# Editing a minibinder against a bacterial sulfurtransferase

The target is a bacterial sulfurtransferase: MSSIEVNGKQFEVDEEGYLANLNEWEPAVGEAMAAAEDQTLTDEHWDIINFLREYYEEYQIAPAVRVLTKAVGKRLGKEKGNSKYLYELFPYGPGKQACKYAGLPKPTGCV

The starting binder is: GDEDEYDDDWSDEEGQRDLRQEIAALEQAVAIYQAEEREARRNGRPMSPRDAAKLRKILKRRRKRRRIYRRVLRRRYQ

This is the structural model for those sequences.
Amino acid sequence: MSSIEVNGKQFEVDEEGYLANLNEWEPAVGEAMAAAEDQTLTDEHWDIINFLREYYEEYQIAPAVRVLTKAVGKRLGKEKGNSKYLYELFPYGPGKQACKYAGLPKPTGCV
Amino acid sequence: GDEDEYDDDWSDEEGQRDLRQEIAALEQAVAIYQAEEREARRNGRPMSPRDAAKLRKILKRRRKRRRIYRRVLRRRYQ
Repeated sequence: MSSIEVNGKQFEVDEEGYLANLNEWEPAVGEAMAAAEDQTLTDEHWDIINFLREYYEEYQIAPAVRVLTKAVGKRLGKEKGNSKYLYELFPYGPGKQACKYAGLPKPTGCV
Repeated sequence: GDEDEYDDDWSDEEGQRDLRQEIAALEQAVAIYQAEEREARRNGRPMSPRDAAKLRKILKRRRKRRRIYRRVLRRRYQ
């Protein structure tokens, strides 16, 4: 296990950068993880991250891609409810990046 | 709500893969919560109301996804 430092506090991460203790997550952790990958989280990123955290709280799984794109279309507009927009926000993999920054477990069926 | 997601057509290859992946993840989540339920009973305590409510939601979701998947398979082979 490695760790990252956020605002003077250490957070354990696994070898792929996912948070070890999900209950320790706070938004600054997500921003630090994104910054390490040269990403700045905009309001649109946070809309998706917040949806993922809500979904996980309710069902204890990450949503399938089709569920995520549909939710994005509802929340941000029909023109954004698609994989192209998700990859614009999360170029290294929307499921993997968004879950990592959201402090959720590595998705088992991630796309 | 959760009532409108089954209106989508999940019959394409990506949809079927998504259903299998979610069902497998839901089965894993059920196993975790049922193990917690068994441990709580061994210790003479009921599962917390919050965990019990989550288990009920997970079970309902799994049943819904399984039903959709069975429907998709029937249409594929008709």

All structures and binding effects here are computed predictions, and experiments might show something different.

## Step 1: p.Asp2Lys

The edit reverses the charge of the binder's Asp2, a first-helix residue with no lasting target contact. It likely makes the binder neither tighter nor looser than the starting design. Lys2 also stays clear of the target, which may be why its charge matters little. The edit is not kept.

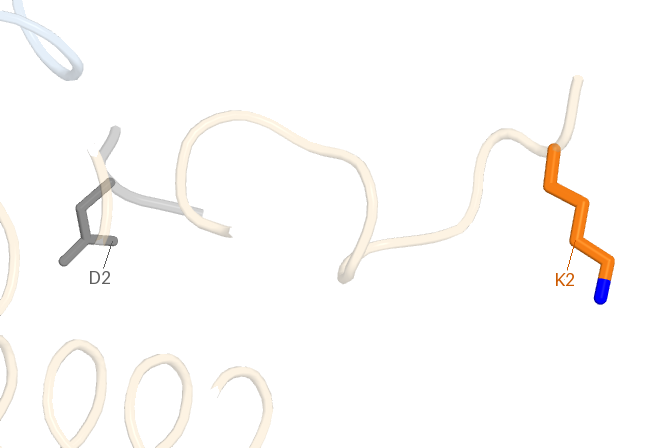
The binder's p.Asp2Lys, old binder laid onto the new pose, with the old side chain gray and the new orange; target residues, blue in close-ups, are too distant to appear. In every panel, a dashed line is a polar contact in that particular model; some don't hold up in repeat predictions, and the text doesn't count them.

## Step 2: p.Lys54Asn and p.Arg61Met

In the binder's third helix, Lys54 forms a salt bridge with target Glu57, while Arg61 hydrogen-bonds to target Tyr55 and rests against Tyr59. The variant is predicted to lose affinity. It has no reliable placement on the target. Asparagine lacks lysine's charge and methionine cannot donate arginine's hydrogen bond, so either loss could be responsible. Both edits are dropped.

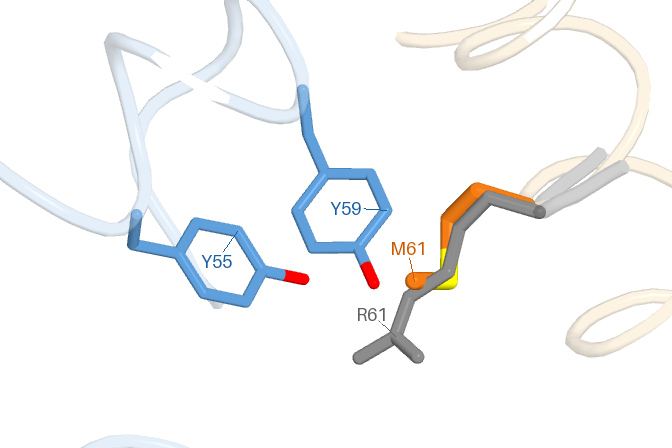
The binder's p.Arg61Met with target Tyr55 and Tyr59.

## Step 3: p.Asp12Tyr

Asp12, in a binder loop, makes a salt bridge with target Arg66. The computed effect of tyrosine on binding is unfavorable. The bound arrangement becomes uncertain, plausibly because a neutral ring cannot replace a carboxylate as arginine's charge partner. Asp12 stays.

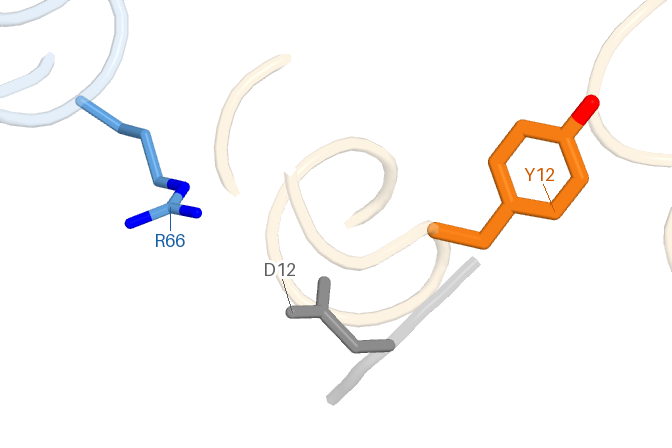
The binder's p.Asp12Tyr with target Arg66.

## Step 4: p.Gln21Ser and p.Lys54His

The binder's Gln21, in the second helix, lies against target Gly109, and its Lys54 pairs with target Glu57. Together the edits have an unfavorable predicted effect on binding. No dependable complex emerges. Serine has less reach than glutamine, and histidine is mostly uncharged at neutral pH, so either contact may suffer. Neither edit is kept.

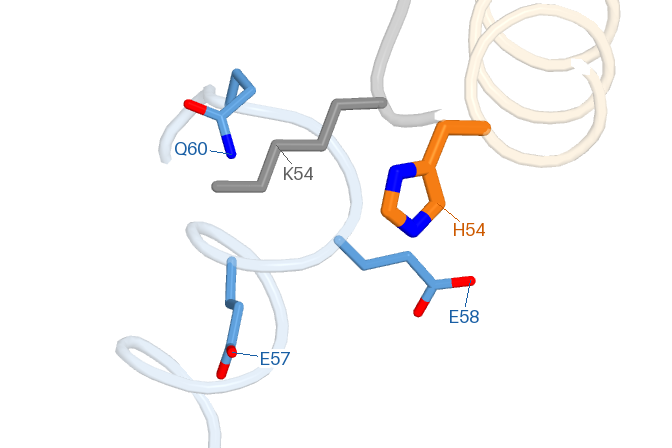
The binder's p.Lys54His with target Glu57, Glu58 and Gln60.

## Step 5: p.Glu5Arg and p.Ile58Thr

The binder changes at Glu5, a first-helix residue without a regular target partner, and at Ile58, which sits in the third helix against target Tyr59 and Gln60. What follows for modelled binding is impairment. The new contacts cannot be assigned. Smaller, more polar threonine may cover the tyrosine poorly, although the charge reversal could also contribute. Both edits are discarded.

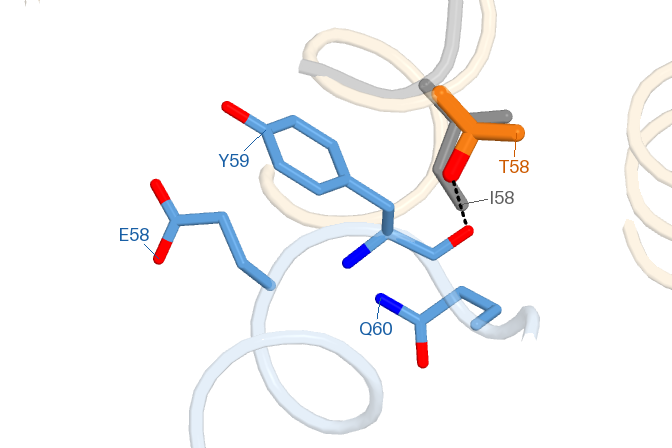
The binder's p.Ile58Thr with target Glu58, Tyr59 and Gln60.

## Step 6: p.Leu26Tyr and p.Arg65Met

Leu26, in the binder's second helix, presses against target Ile61, and Arg65, in its third, grazes target Tyr55 and Val67. These edits likely make a looser binder. Its position on the target is unsettled. A bulky tyrosine may fit badly where two aliphatic side chains met, but the edits are not separated here. The starting design remains the best design so far.

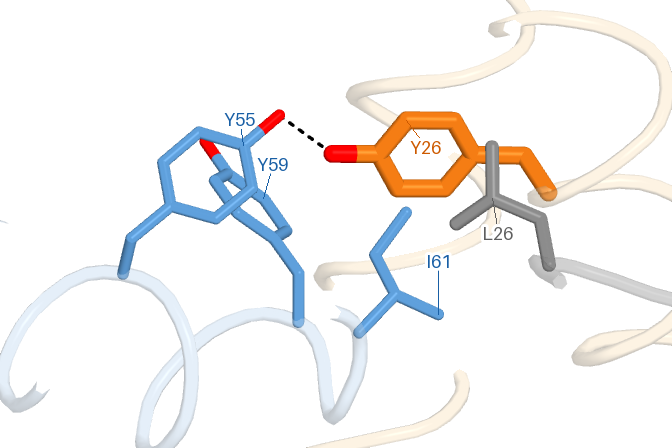
The binder's p.Leu26Tyr with target Tyr55, Tyr59 and Ile61.

## Step 7: p.Glu5Met and p.Glu22Tyr

The binder's Glu5 has no stable target contact, whereas its Glu22, in the second helix, hydrogen-bonds to target Tyr55 and fits against Ile61 and Ala64. The variant is expected to lose affinity. It yields no trustworthy pose. Position 22 is the likelier cause, since a rigid ring would struggle to reproduce glutamate's fit, but neither edit is tested alone. Both are dropped.

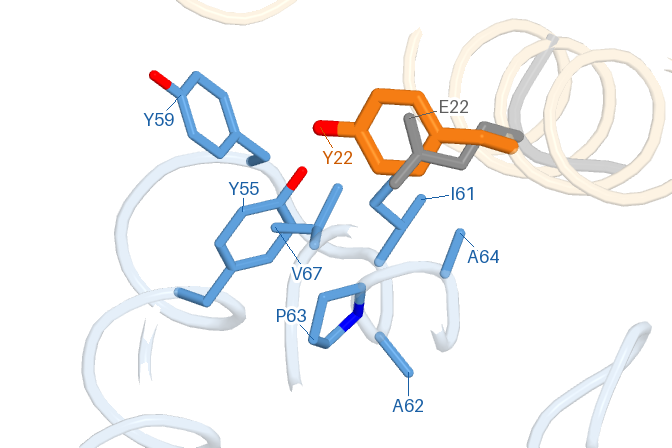
The binder's p.Glu22Tyr, laid onto the earlier design's pose, with target residues including Tyr55, Ile61, Ala64 and Val67.

## Step 8: p.Ala29Arg and p.Val30Ala

In the binder's second helix, Ala29 only brushes target Tyr59 and Gln60, and Val30 makes no sustained contact. The predicted effect of the pair on binding is favorable.

Arg29 lies along target Gln60 and hydrogen-bonds to its backbone. Ala30 stays out of the interface, and binder Tyr33 loses its contact with Gln60. Arginine's length and hydrogen-bond donors plausibly let it reach a backbone carbonyl that alanine cannot, though this step alone cannot divide the credit. Both edits enter the best design so far.

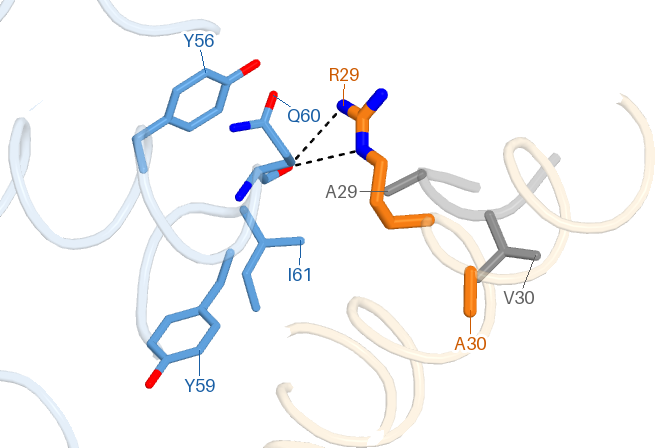
The binder's p.Ala29Arg and p.Val30Ala with target Tyr56, Tyr59, Gln60 and Ile61.

## Step 9: p.Asp2Trp

A large aromatic side chain replaces the binder's Asp2, which still has no steady partner. The computed effect on binding is about nil. Trp2 does settle against target Phe51, Glu54, Ala71 and Arg75, so the contacts do not explain the outcome: a larger modelled interface need not be a better one. The edit is not kept.

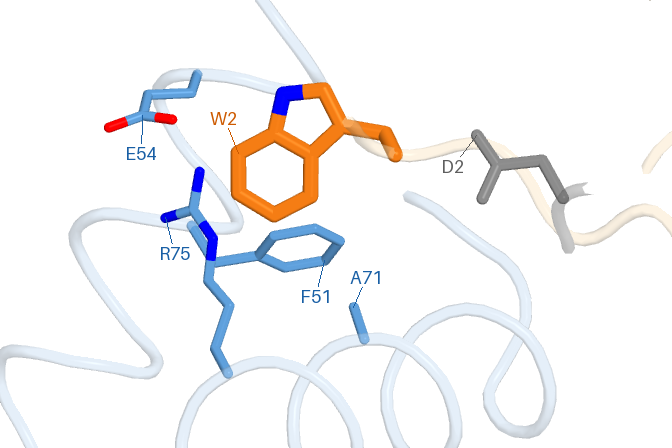
The binder's p.Asp2Trp, old binder laid onto the new pose, with target Phe51, Glu54, Ala71 and Arg75.

## Step 10: p.Glu22Lys and p.Arg65Met

The binder changes at Glu22, which hydrogen-bonds to target Tyr55 and touches Ile61 and Ala64, and at Arg65, which skims target Tyr55 and Val67. A large impairment of predicted binding follows. No convincing complex remains. Lysine reverses the charge and cannot accept a hydrogen bond from a tyrosine hydroxyl. Together with step 7, this suggests that position 22 needs its carboxylate, although both steps include a second edit. The pair is discarded.

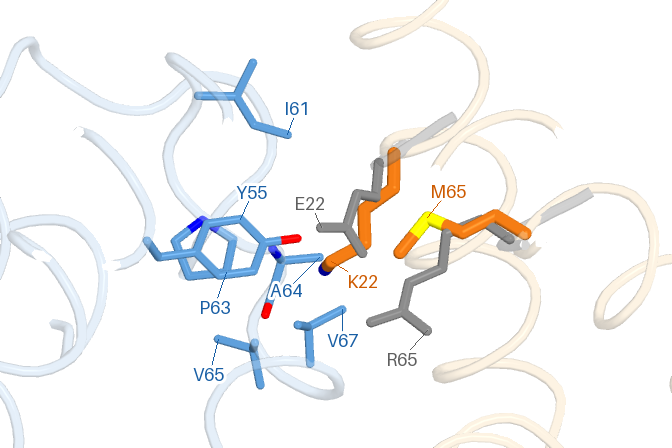
The binder's p.Glu22Lys and p.Arg65Met, laid onto the earlier design's pose, with target residues including Tyr55, Ile61, Ala64 and Val67.

## Step 11: p.Ala53Arg

Ala53, in the binder's third helix, has no persistent target contact. Arginine here likely makes a tighter binder than the best design so far. Arg53 finds no steady partner either, but binder Tyr33 regains its contact with target Gln60. The effect may be indirect, through a small shift of the helices or longer-range attraction to target Glu57 and Glu58; the contacts do not settle it. The edit is carried forward.

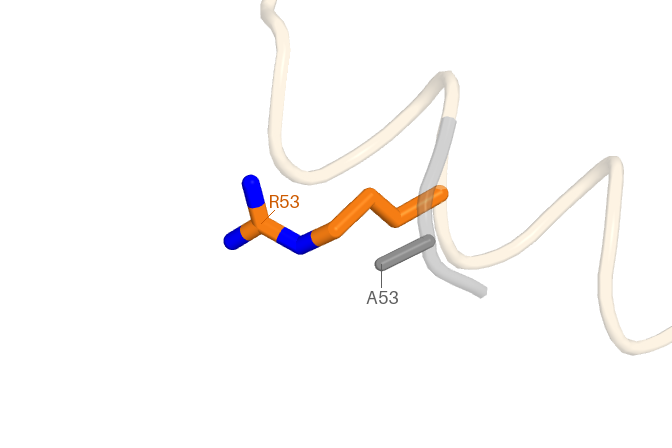
The binder's p.Ala53Arg, with no target residue near enough to draw.

## Step 12: p.Asp4Glu and p.Gln21Ala

The binder's Asp4, in the first helix, lacks a regular partner, and its Gln21 now only grazes target Gly109. The variant is predicted to keep about the same affinity. Glu4 lightly touches target Lys70, while Ala21 has no lasting contact. Both positions appear peripheral in this design, and neither edit is kept.

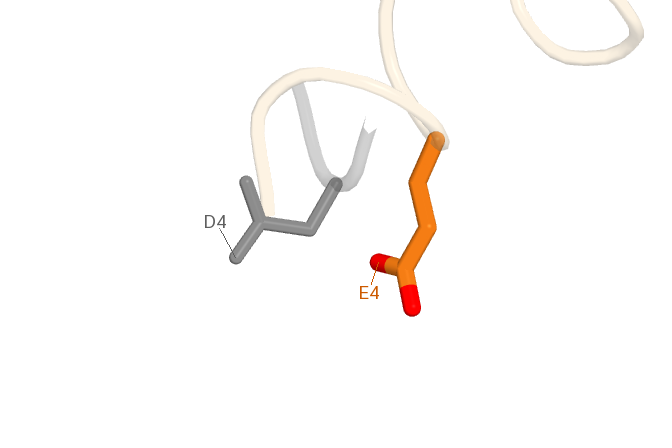
The binder's p.Asp4Glu, old binder laid onto the new pose, with no target residue near enough to draw.

## Step 13: p.Arg29Ala

This edit removes the binder's Arg29 side chain, which lies along target Gln60 and bonds to its backbone, while leaving Ala30 in place. The modelled effect on binding is unfavorable.

Ala29 scarcely reaches target Tyr59 and Gln60. Elsewhere, binder Glu14 loses a salt bridge with target Arg66, binder Asp18 stops packing against that arginine, and binder Lys54 comes away from target Gln60. This reversal isolates a contribution from Arg29, which may steady the wider interface. Arg29 stays.

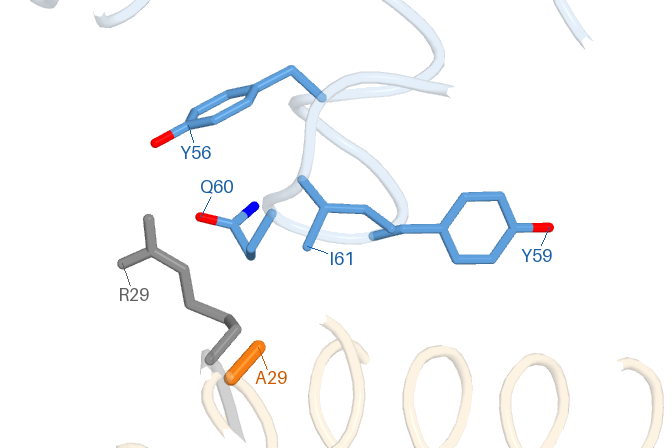
The binder's p.Arg29Ala with target Tyr56, Tyr59, Gln60 and Ile61.

## Step 14: p.Asp12Ser

A small, neutral side chain replaces the binder's Asp12, the loop partner of target Arg66. The predicted effect on binding is unfavorable.

Ser12 holds no steady contact. Binder Asp9 loses its backbone hydrogen bond with target Arg66 and its salt bridge with target Lys70, and binder Glu14 loses its bridge to Arg66. A new bridge from binder Asp7 to Lys70 apparently does not compensate. Since both small serine and large tyrosine fare worse, negative charge is probably what position 12 supplies. Asp12 is retained.

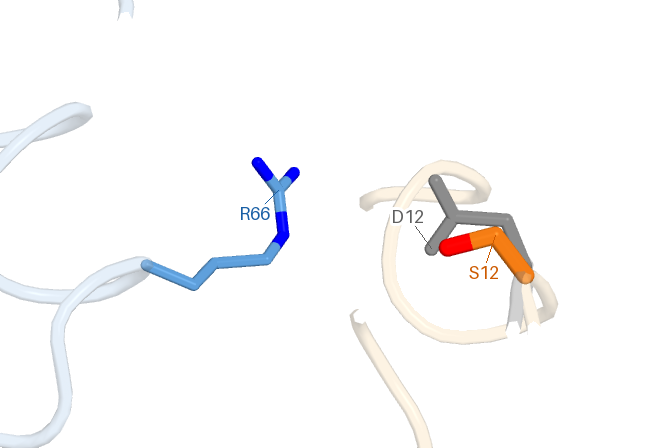
The binder's p.Asp12Ser with target Arg66.

## Step 15: p.Asp4Glu

The binder's Asp4, without a stable target contact, is lengthened by one methylene group, this time on its own. Essentially no net effect on computed binding follows. Glu4 keeps the charge and makes no lasting contact. Comparison with step 12 suggests that p.Gln21Ala is also roughly neutral. The best design so far is unchanged.

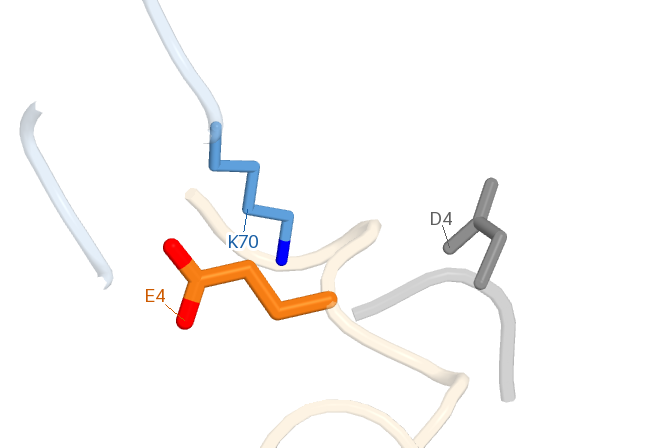
The binder's p.Asp4Glu, old binder laid onto the new pose, with target Lys70.

## Step 16: p.Lys54Leu and p.Arg65Met

The binder's Lys54 now rests against target Gln60, without its original bridge to Glu57, and its Arg65 brushes target Tyr55 and Val67. These edits likely make a much tighter binder.

Leu54 keeps the Gln60 contact, while Met65 has no steady partner. Binder Trp10 gains packing against target Lys70, and binder Arg29 against target Ile61. Binder Glu22 trades packing against target Ala64 for Val67.

Leucine may cover Gln60 without the cost of partly burying a charge, and it offers more nonpolar surface than the asparagine or histidine tried earlier. However, neither edit is tested alone. Met65 also appears in steps 6 and 10, where its companion edits could have masked a benefit. Both edits are carried forward.

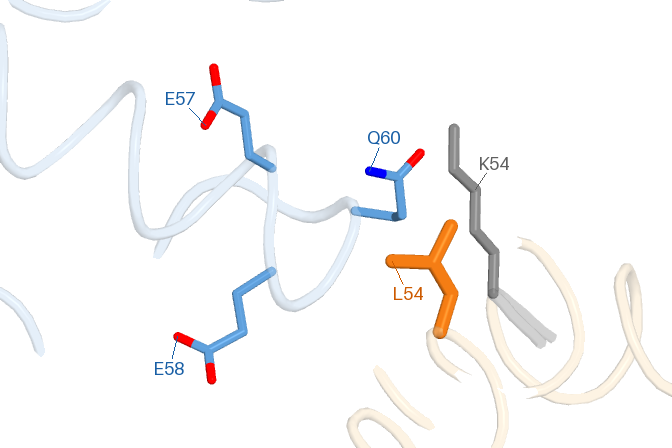
The binder's p.Lys54Leu with target Glu57, Glu58 and Gln60.

## Step 17: p.Asp18Leu and p.Ala25Ser

In the binder's second helix, Asp18 touches target Ala64 and Arg66 and hydrogen-bonds to the Arg66 backbone, while Ala25 sits against target Ile61. The variant is predicted to lose a great deal of affinity. Its bound position is unresolved. Leucine's side chain cannot accept a hydrogen bond, and serine brings a hydroxyl to a nonpolar contact, so either or both may be responsible. Neither edit is kept.

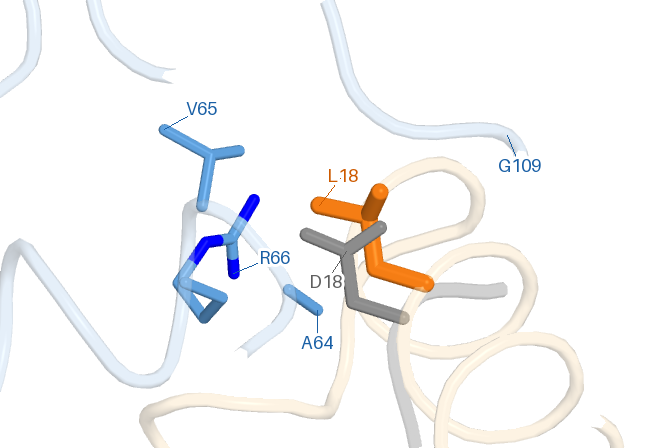
The binder's p.Asp18Leu with target Ala64, Val65, Arg66 and Gly109.

## The resulting design

The best design overall comes from step 16 and carries p.Ala29Arg, p.Val30Ala, p.Ala53Arg, p.Lys54Leu and p.Arg65Met. It is predicted to bind far better than the starting design, and its interface is modelled with confidence.

Its sequence is: GDEDEYDDDWSDEEGQRDLRQEIAALEQRAAIYQAEEREARRNGRPMSPRDARLLRKILKRRRKMRRIYRRVLRRRYQ

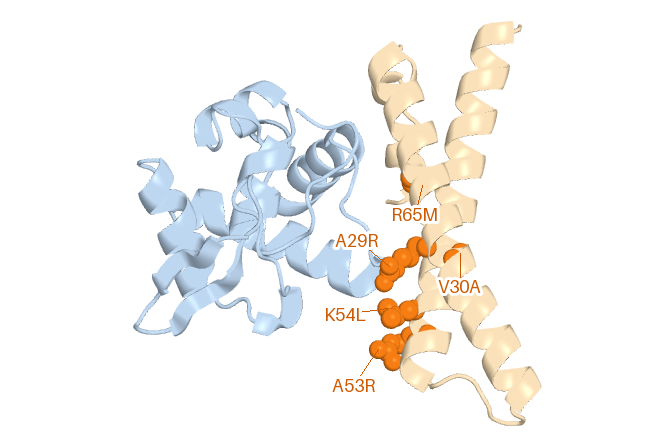
The whole final complex, with the target pale blue, the binder pale orange and the side chains that differ from the start as orange spheres.

## What this target wants from a binder

Around target Arg66 and Lys70, the predictions favor acidic side chains. Binder Asp9, Asp12, Glu14 and Asp18 supply salt bridges and hydrogen bonds, with Trp10 packed alongside. The evidence is most direct for Asp12.

Along the target's stretch from Tyr55 to Ile61, they favor close nonpolar packing mixed with polar contacts. Binder Ala25 and Leu26 meet target Ile61, while binder Tyr33, Leu54 and Ile58 gather around target Gln60. Arginine at binder position 29 reaches both and is preferred to alanine. Binder Glu22 and Arg61 hydrogen-bond to target Tyr55, and binder Lys57 pairs with target Glu58. Outside the direct contacts, arginine is favored over alanine at binder position 53.

The predictions argue against neutralizing binder Asp12 or truncating Arg29. With less certainty, because the edits come in pairs, they disfavor replacing Asp18, Glu22 or Arg61, enlarging Leu26, or making Ala25 or Ile58 polar. The edits tried at binder positions 2 and 4 offer no predicted gain, even when they add contacts.